The binder covers a strongly basic surface of SsrA-binding protein, where an arginine-rich helix lies beside an extended stretch of chain near the C-terminus. That stretch offers exposed backbone for hydrogen bonding, along with a leucine and a tyrosine among its positive charges.

Target sequence: MSKKNKVQQKQSGTVVNNRRARRNYEVLDSVEAGLVLTGTEIKAIREGRVNLSDAYGKPEGGELWLMNMHIAQYSAGSSNNHEPTRPRKLLLHKDEIIRLSRQVSERGLTLVPMRLYIRRHRAKVELAVARGRKLYDKRRAMIDREREREALQAVRR

Starting minibinder, 64 residues: GREVDLEIDLSSLDISVAEVLIILQSEVDSEPGDRFNVTLVNDSGETRTLTVVVDDSGFHEVEQ

Co-folded model of the target and the binder:
């Protein structure tokens, strides 16, 4: 276990990753943004009842909003519960809002939450400017590499 | 579902839609309702585009 530094702190805090986004997107830039969450939202996230897969950042009205983040209602919080997909304002410096809004005005770029974490009742999100990952045909690349290896072996005789 | 713009680098644009769908299935993480706007690009910079949607039965090209 402890490969180390000997004074290894125990892990703490809640971290939620957007694994689909990490697979599908190339990150060009990222910033940390704040979020204001209600008590029922924080409790639901601590239970792992949050989904970032469809979430994205949207510039509107001089602010940035986190859209489509789903936080399930907390089962014990009946009348004081939250709306699961309410838009949530991202807390950023004004110059960051302007910069990010300009970046995602380009075709093919989007604001994607890559992870959400909770520390001492404060929520933060890693917000990325991202585009779809560049792909290639791995099957063809493997075939071409094998043919190259065979050709090199033939030259060596 | 999310809409994602993707680029696939190929040695030739003479590739079937079925082969493109195989590449997507192996490379992306998807859910029903997702849409991929795919640009195929060869070494010469020539392009071909297609739109792919995902439903419960898998990946499908849709007509423009």
């Amino acid at each position: 276990m402890s490969k180390k530094n000997k004074v290894q702190q125990k892990q703490s805090g809640t971290v939620v990753n957007n694994r689909r986004a990490r697979r599908n997107y190339e990150v060009l830039d990222s910033v940390e943004a704040g979020l204001v969450l209600t008590g029922t939202e924080i409790k639901a996230i601590r239970e792992g009842r949050v989904n970032l897969s469809d979430a994205y950042g949207k510039p509107e009205g001089g602010e940035l909003w986190l859209m489509n983040m789903h936080i399930a209602q907390y089962s014990a919080g009946s009348s004081n519960n939250h709306e699961p997909t309410r838009p949530r304002k991202l807390l950023l410096h004004k110059d960051e809002i302007i910069r990010l809004s300009r970046q995602v005005s380009e075709r093919g770029l989007t604001l994607v939450p890559m992870r959400l974490y909770i520390r001492r009742h404060r929520a933060k999100v890693e917000l990325a400017v991202a585009r779809g990952r560049k792909l290639y045909d791995k099957r063809r690349a493997m075939i071409d590499r094998e043919r190259e290896r065979e050709a090199l072996q033939a030259v060596r005789r | 579902g999310r809409e994602v713009d993707l680029e696939i680098d190929l040695s030739s644009l003479d590739i079937s839609v079925a082969e493109v769908l195989i590449i997507l299935q192996s490379e992306v993480d998807s859910e029903p309702g997702d849409r991929f706007n795919v640009t195929l690009v060869n070494d010469s910079g020539e392009t071909r585009t297609l739109t792919v949607v995902v439903d419960d039965s898998g990946f499908h090209e849709v007509e423009q």

The binder's first strand runs along target G132 to L135, its helix meets target R23 and D137 to R139, and the following loop and second strand bring acidic side chains to target R20. All structures here are computed, and each outcome comes from comparing predicted interfaces, with nothing measured. Every variant is made from the baseline, the best design so far.

## Along the helix

What happens when the binder's helix takes E19I and I23G? Predicted affinity is far lower. In the baseline, binder E19 forms a salt bridge with target R139, and I23 rests against target D137. Isoleucine cannot replace the charge, while glycine removes a side chain and tends to destabilize helices. Either could matter, but the variant has no reliable pose to inspect.

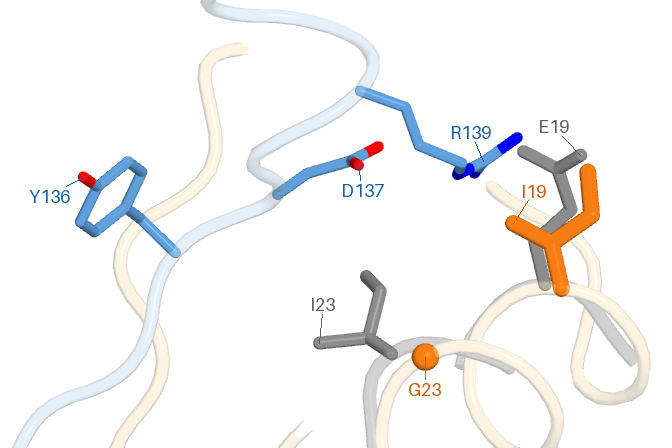
E19I and I23G are overlaid on the baseline pose near target Y136, D137 and R139, with old side chains gray, new ones orange and target residues blue. The close-ups each come from a single predicted structure, whose polar contacts are dashed; the text counts only contacts that most of the models share.

## Two conservative changes

How does the interface respond to E19Q with E31D? The variant underperforms badly in silico and cannot be placed with confidence. Glutamine keeps the shape of binder E19 without its charge for target R139. Aspartate keeps the charge of binder E31 but shortens its reach toward target R20. Charge, reach or both may be important.

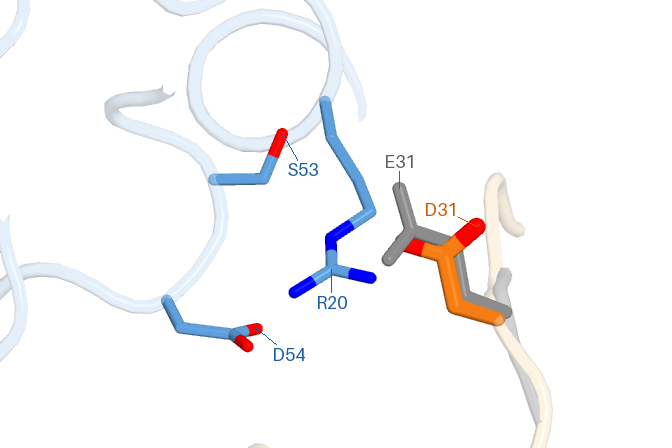
E31D is laid onto the baseline pose beside target R20, S53 and D54.

## Acids in strand and loop

Does this basic surface favor D9E and V28D? No, predicted affinity falls steeply. Binder D9 lies against target K134 and shares a backbone hydrogen bond with L135, which glutamate could in principle keep. Binder V28 only grazes target R23, N24 and L135, and a charge there may be costly to shield from water. No dependable pose emerges to test that idea.

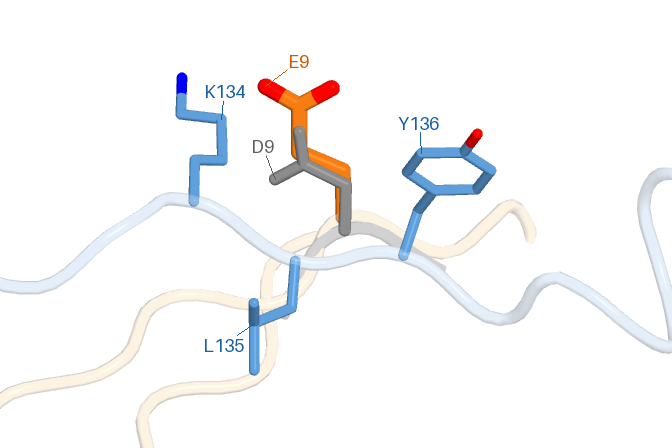
D9E is superimposed on the baseline pose with target K134, L135 and Y136.

## Charge and bulk

What about R2E and I8F in the first strand? Together they give much lower predicted affinity and an uncertain placement. Binder R2 contacts target D54 and Y56, so glutamate would put one acid beside another. Binder I8 sits against target L135, where a phenyl ring may be too bulky.

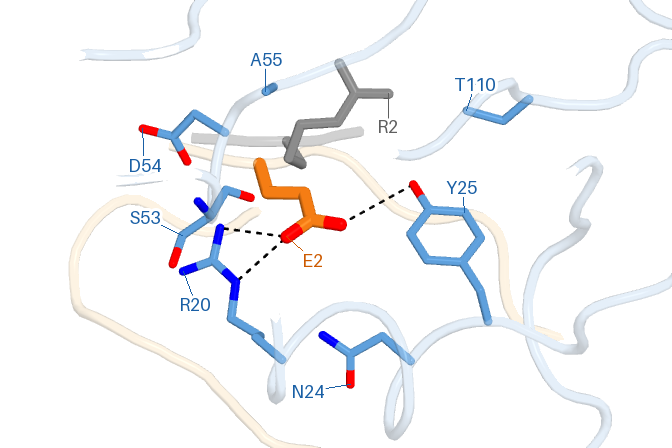
R2E is shown with target R20, N24, Y25, S53, D54, A55 and T110.

## Methionine for glutamate

How do E7M and E27M fare? They underperform by a wide margin in silico, leaving no trustworthy pose. In the baseline, binder E7 pairs with target K134, and E27 with target R133 and K138. Methionine is similarly long and flexible but forms no salt bridges, which plausibly explains the loss.

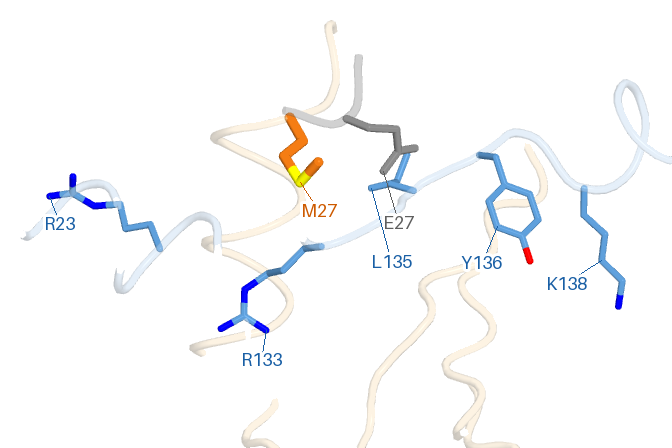
E27M appears among target R23, R133, L135, Y136 and K138.

## Positions 6 and 9

What follows from L6V and D9Y? Predicted affinity is higher, and this variant becomes the baseline. Binder Y9 keeps the contacts with target K134 and L135, adding packing against Y136 and a backbone hydrogen bond with D137. The smaller V6 loses contact with target G132.

Elsewhere, binder L10 reaches target D137, E31 hydrogen-bonds to target S53, and D43 pairs with target R140. Binder E7 gives up its salt bridge to target K134, and E27 its packing against target K138. The aromatic ring and longer strand pairing probably outweigh these losses, although neither change is tested alone.

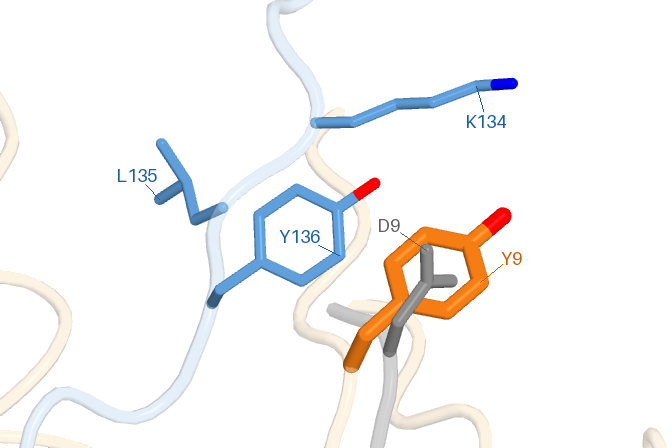
D9Y is shown beside target K134, L135 and Y136.

## Two neutral polar residues

Where do R2S and D34N take the design? Its predicted affinity drops far below the baseline's, and its placement is unresolved. Serine offers much less surface than binder R2 to target D54 and Y56. Asparagine would relieve binder D34's repulsion with target D54 but sacrifice its salt bridge to R20, perhaps a poor trade.

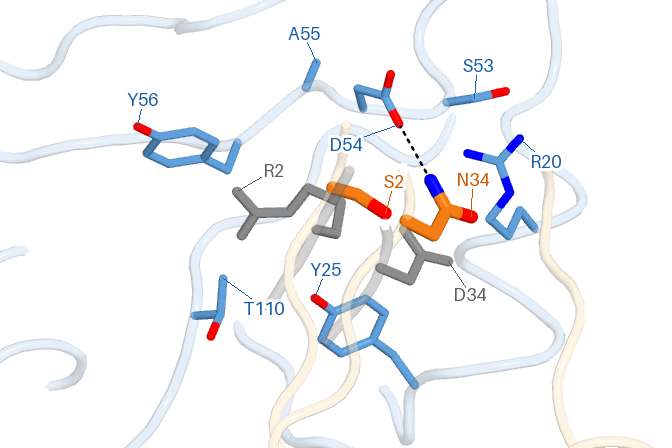
R2S and D34N appear with target R20, Y25, S53, D54, A55, Y56 and T110.

## Leucine in the loop

What does D29L do alone? It outperforms the baseline in silico and is carried forward. Like the aspartate, binder L29 lies against target R20 and R23 and makes a backbone hydrogen bond to N24, but it also reaches target R19. Arginine has a hydrocarbon stem beneath its charged tip, and leucine probably suits these stems better than an acid does.

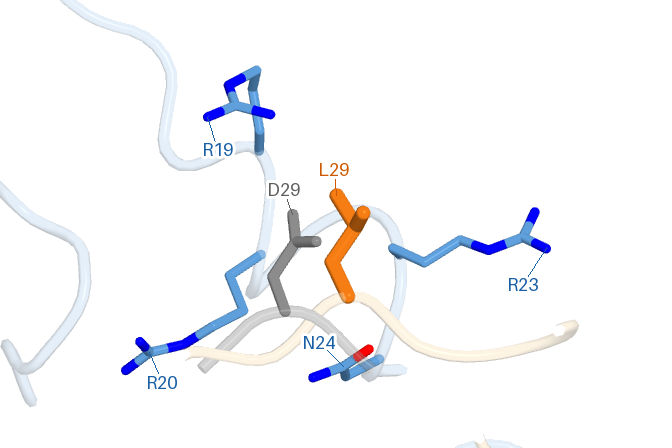
D29L is shown against target R19, R20, R23 and N24.

## Positions 4 and 8

How does the first strand take V4R and I8L? Predicted affinity is much lower, with no convincing pose. Binder V4 contacts target Y25, and I8 contacts target L135. Arginine brings bulk and positive charge to an already basic surface. Both changes also remove beta-branched residues, which favor strands, so the binder's own structure may suffer.

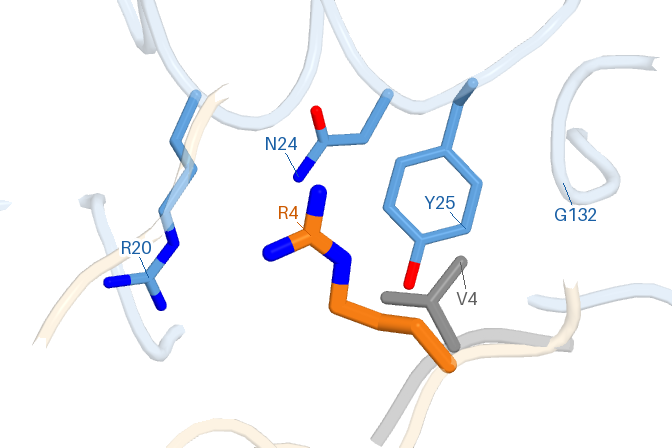
V4R is overlaid on the baseline pose near target R20, N24, Y25 and G132.

## Valines in the strand

Would the strand-favoring pair E7V and Y9V help? No, the variant underperforms heavily in silico, and its position is uncertain. Binder E7 and Y9 both hydrogen-bond to the target through their backbones, as valine also could. Valine is unlikely to match the tyrosine's coverage of target K134 and Y136, however, and the binder loses a negative charge too.

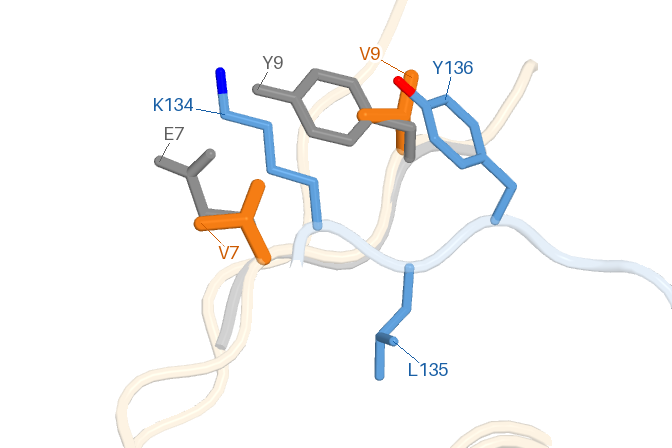
Y9V and E7V are laid onto the baseline pose beside target K134, L135 and Y136.

## The second strand

What is the effect of F36M alone? Predicted affinity falls sharply, and no reliable pose remains. Binder F36 only brushes target N24, so its interface contacts do not explain the result. The ring may instead support the binder's fold in a way that flexible methionine cannot.

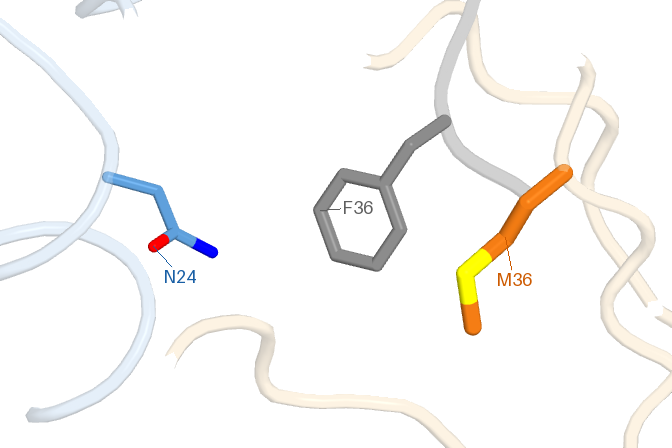
F36M is shown near target N24.

## A lysine and an aspartate

How does Y9K combined with L29D compare? It greatly underperforms the baseline in silico and has no settled placement. Lysine replaces the ring lying on target K134 and Y136 with a charge that K134 may repel. L29D undoes the earlier favorable change, presumably giving up the contact with target R19.

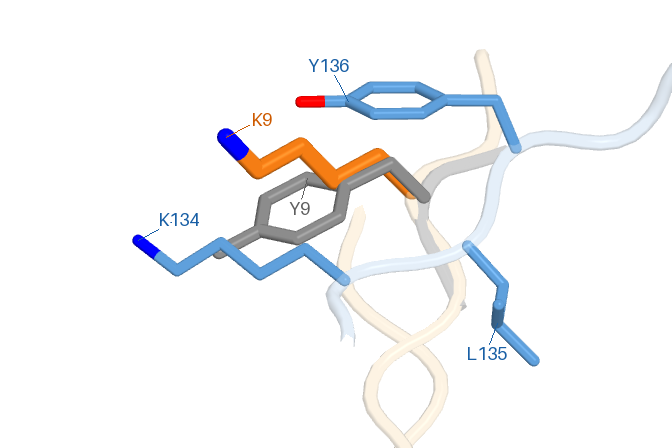
Y9K is superimposed on the baseline pose with target K134, L135 and Y136.

## Two aspartates and a phenylalanine

What if Y9D and L29D come with S57F? Predicted affinity is far lower, and the pose is doubtful. The two aspartates remove the binder side chains that reach target Y136 and R19, a plausible cause. Binder S57 has no consistent target contact, so the interface says little about phenylalanine there.

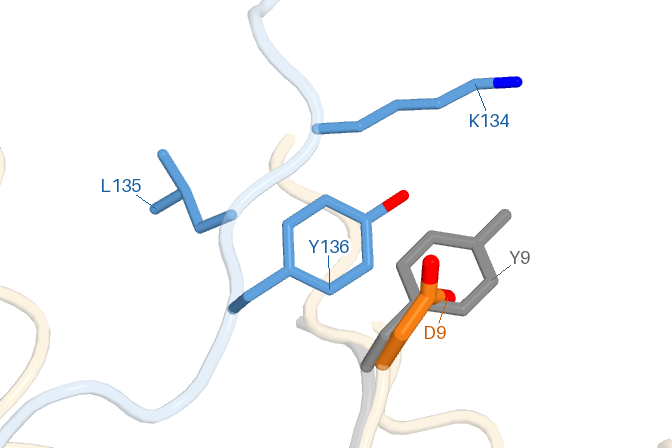
Y9D is overlaid on the baseline pose near target K134, L135 and Y136.

## Three changes along one strand

How do R2T, V6L and L10I work together? The variant outperforms the baseline in silico and takes its place. Binder L6 regains the contact with target G132. Meanwhile, T2 only skims target R20, S53 and D54, where arginine had rested on D54 and Y56, and I10 touches target D137 more lightly than leucine did.

The restored packing may help, as may the strand preference of threonine and isoleucine, but their contributions cannot be separated. The result also suggests that the earlier gain from L6V and D9Y owes more to the tyrosine.

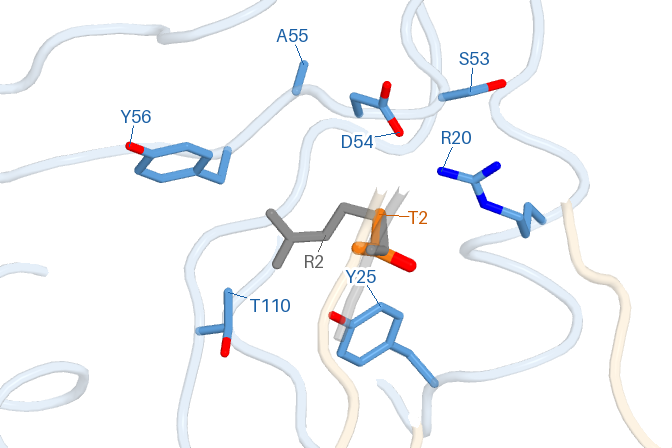
R2T appears with target R20, Y25, S53, D54, A55, Y56 and T110.

## Two rings and a leucine

What comes of S11Y, E27L and D34W? Predicted affinity is much lower, with no credible pose. In this baseline, binder E27 forms salt bridges with target R23, R133 and K138, and D34 with target R20, while S11 just grazes target R140. Hydrophobic side chains probably cannot make up for those charge pairs.

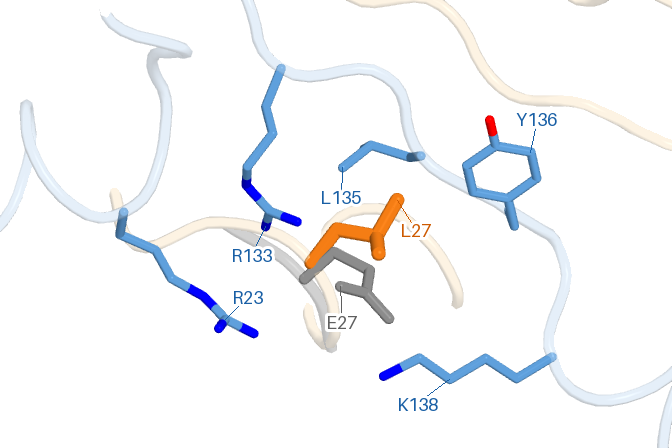
E27L is laid onto the baseline pose among target R23, R133, L135, Y136 and K138.

## Around target R20

Does the site favor E31L, D34L and F36Y? No, the combination underperforms severely in silico and cannot be reliably positioned. Binder E31 and D34 both pair with target R20, and easing their repulsion with target D54 may not repay the loss of both bridges. F36Y also adds a hydroxyl at a position already found to be sensitive.

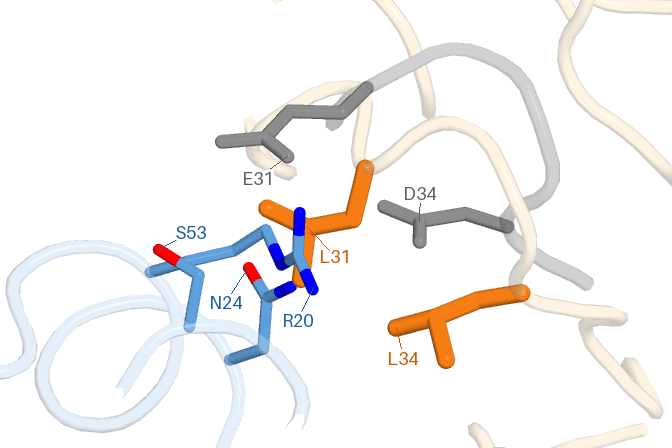
E31L and D34L are overlaid on the baseline pose near target R20, N24 and S53.

## Across two strands

What do E3Y, Y9F and D34S produce? Predicted affinity is far lower. Binder F9 keeps the tyrosine's contacts, and position 3 still only brushes target Y25. S34, however, loses the salt bridge to target R20. The pose shifts, and binder E27 loses its bridges to target R23 and R133, along with its backbone hydrogen bond to R133. The contacts point toward D34S, though no variant isolates it.

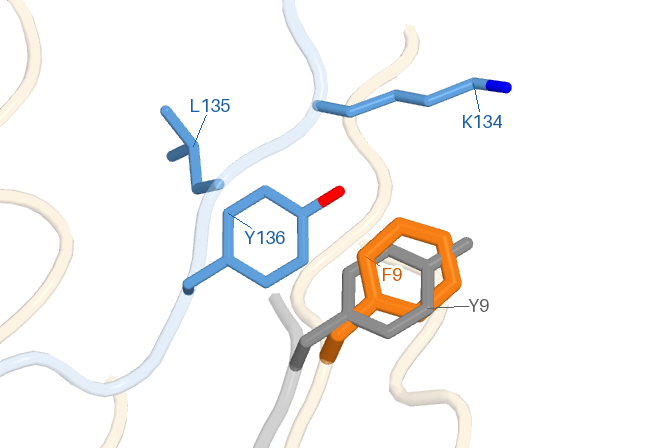
Y9F is shown beside target K134, L135 and Y136.

## Positions 9 and 29

How does this baseline respond to just Y9D and L29D? The variant underperforms markedly in silico. Binder D9 keeps its backbone hydrogen bonds and contact with target Y136 but no longer lies against K134, and D29 loses target R19. Binder I8 gains contact with target Y136, while E27 loses its bridge to target R23. Since the backbone bonds at both changed positions survive, side-chain packing seems to matter in its own right.

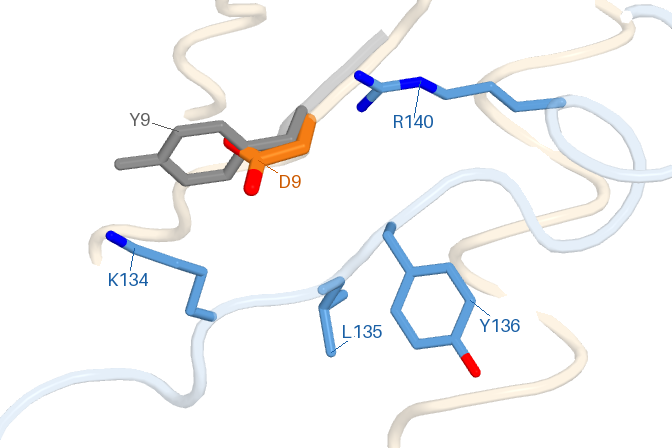
Y9D appears with target K134, L135, Y136 and R140.

## What this target wants

The best design is the variant made with R2T, V6L and L10I. It differs from the start by R2T, D9Y, L10I and D29L, its predicted affinity is far higher, and its interface is modelled with confidence.

Final sequence: GTEVDLEIYISSLDISVAEVLIILQSEVLSEPGDRFNVTLVNDSGETRTLTVVVDDSGFHEVEQ

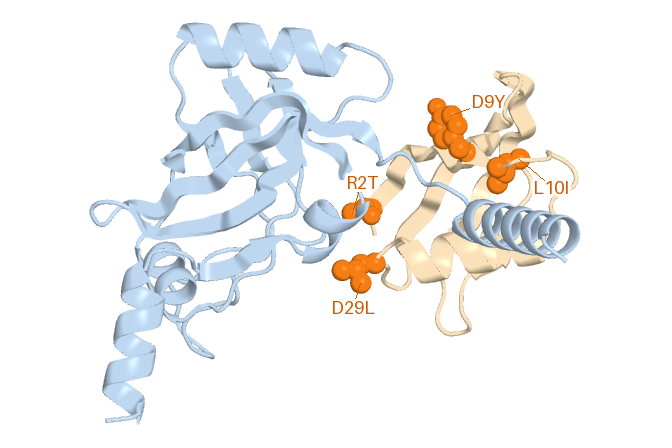
The final complex shows the target in pale blue and the binder in pale orange, with side chains that differ from the start as orange spheres.

The predictions favor a binder strand whose backbone pairs with target L135 and D137. Along it, aliphatic V4, L6 and I8 meet target Y25, G132 and L135, and an aromatic residue at position 9 covers target K134 and Y136. In the binder's loop, leucine at 29 is preferred over aspartate against target R19, R20 and R23, and phenylalanine at 36 is worth keeping despite its slight contact.

Around that packing, the predictions favor acids that meet the target's positive charges: binder E19 with R139, E27 with R23, R133 and K138, E31 and D34 with R20, and D43 with R140. Most of this evidence comes from combined changes, so individual roles remain inferences. The changes to avoid are those that neutralize binder positions 19, 27, 31 or 34, put charge on its hydrophobic contacts, or remove the rings at 9 and 36.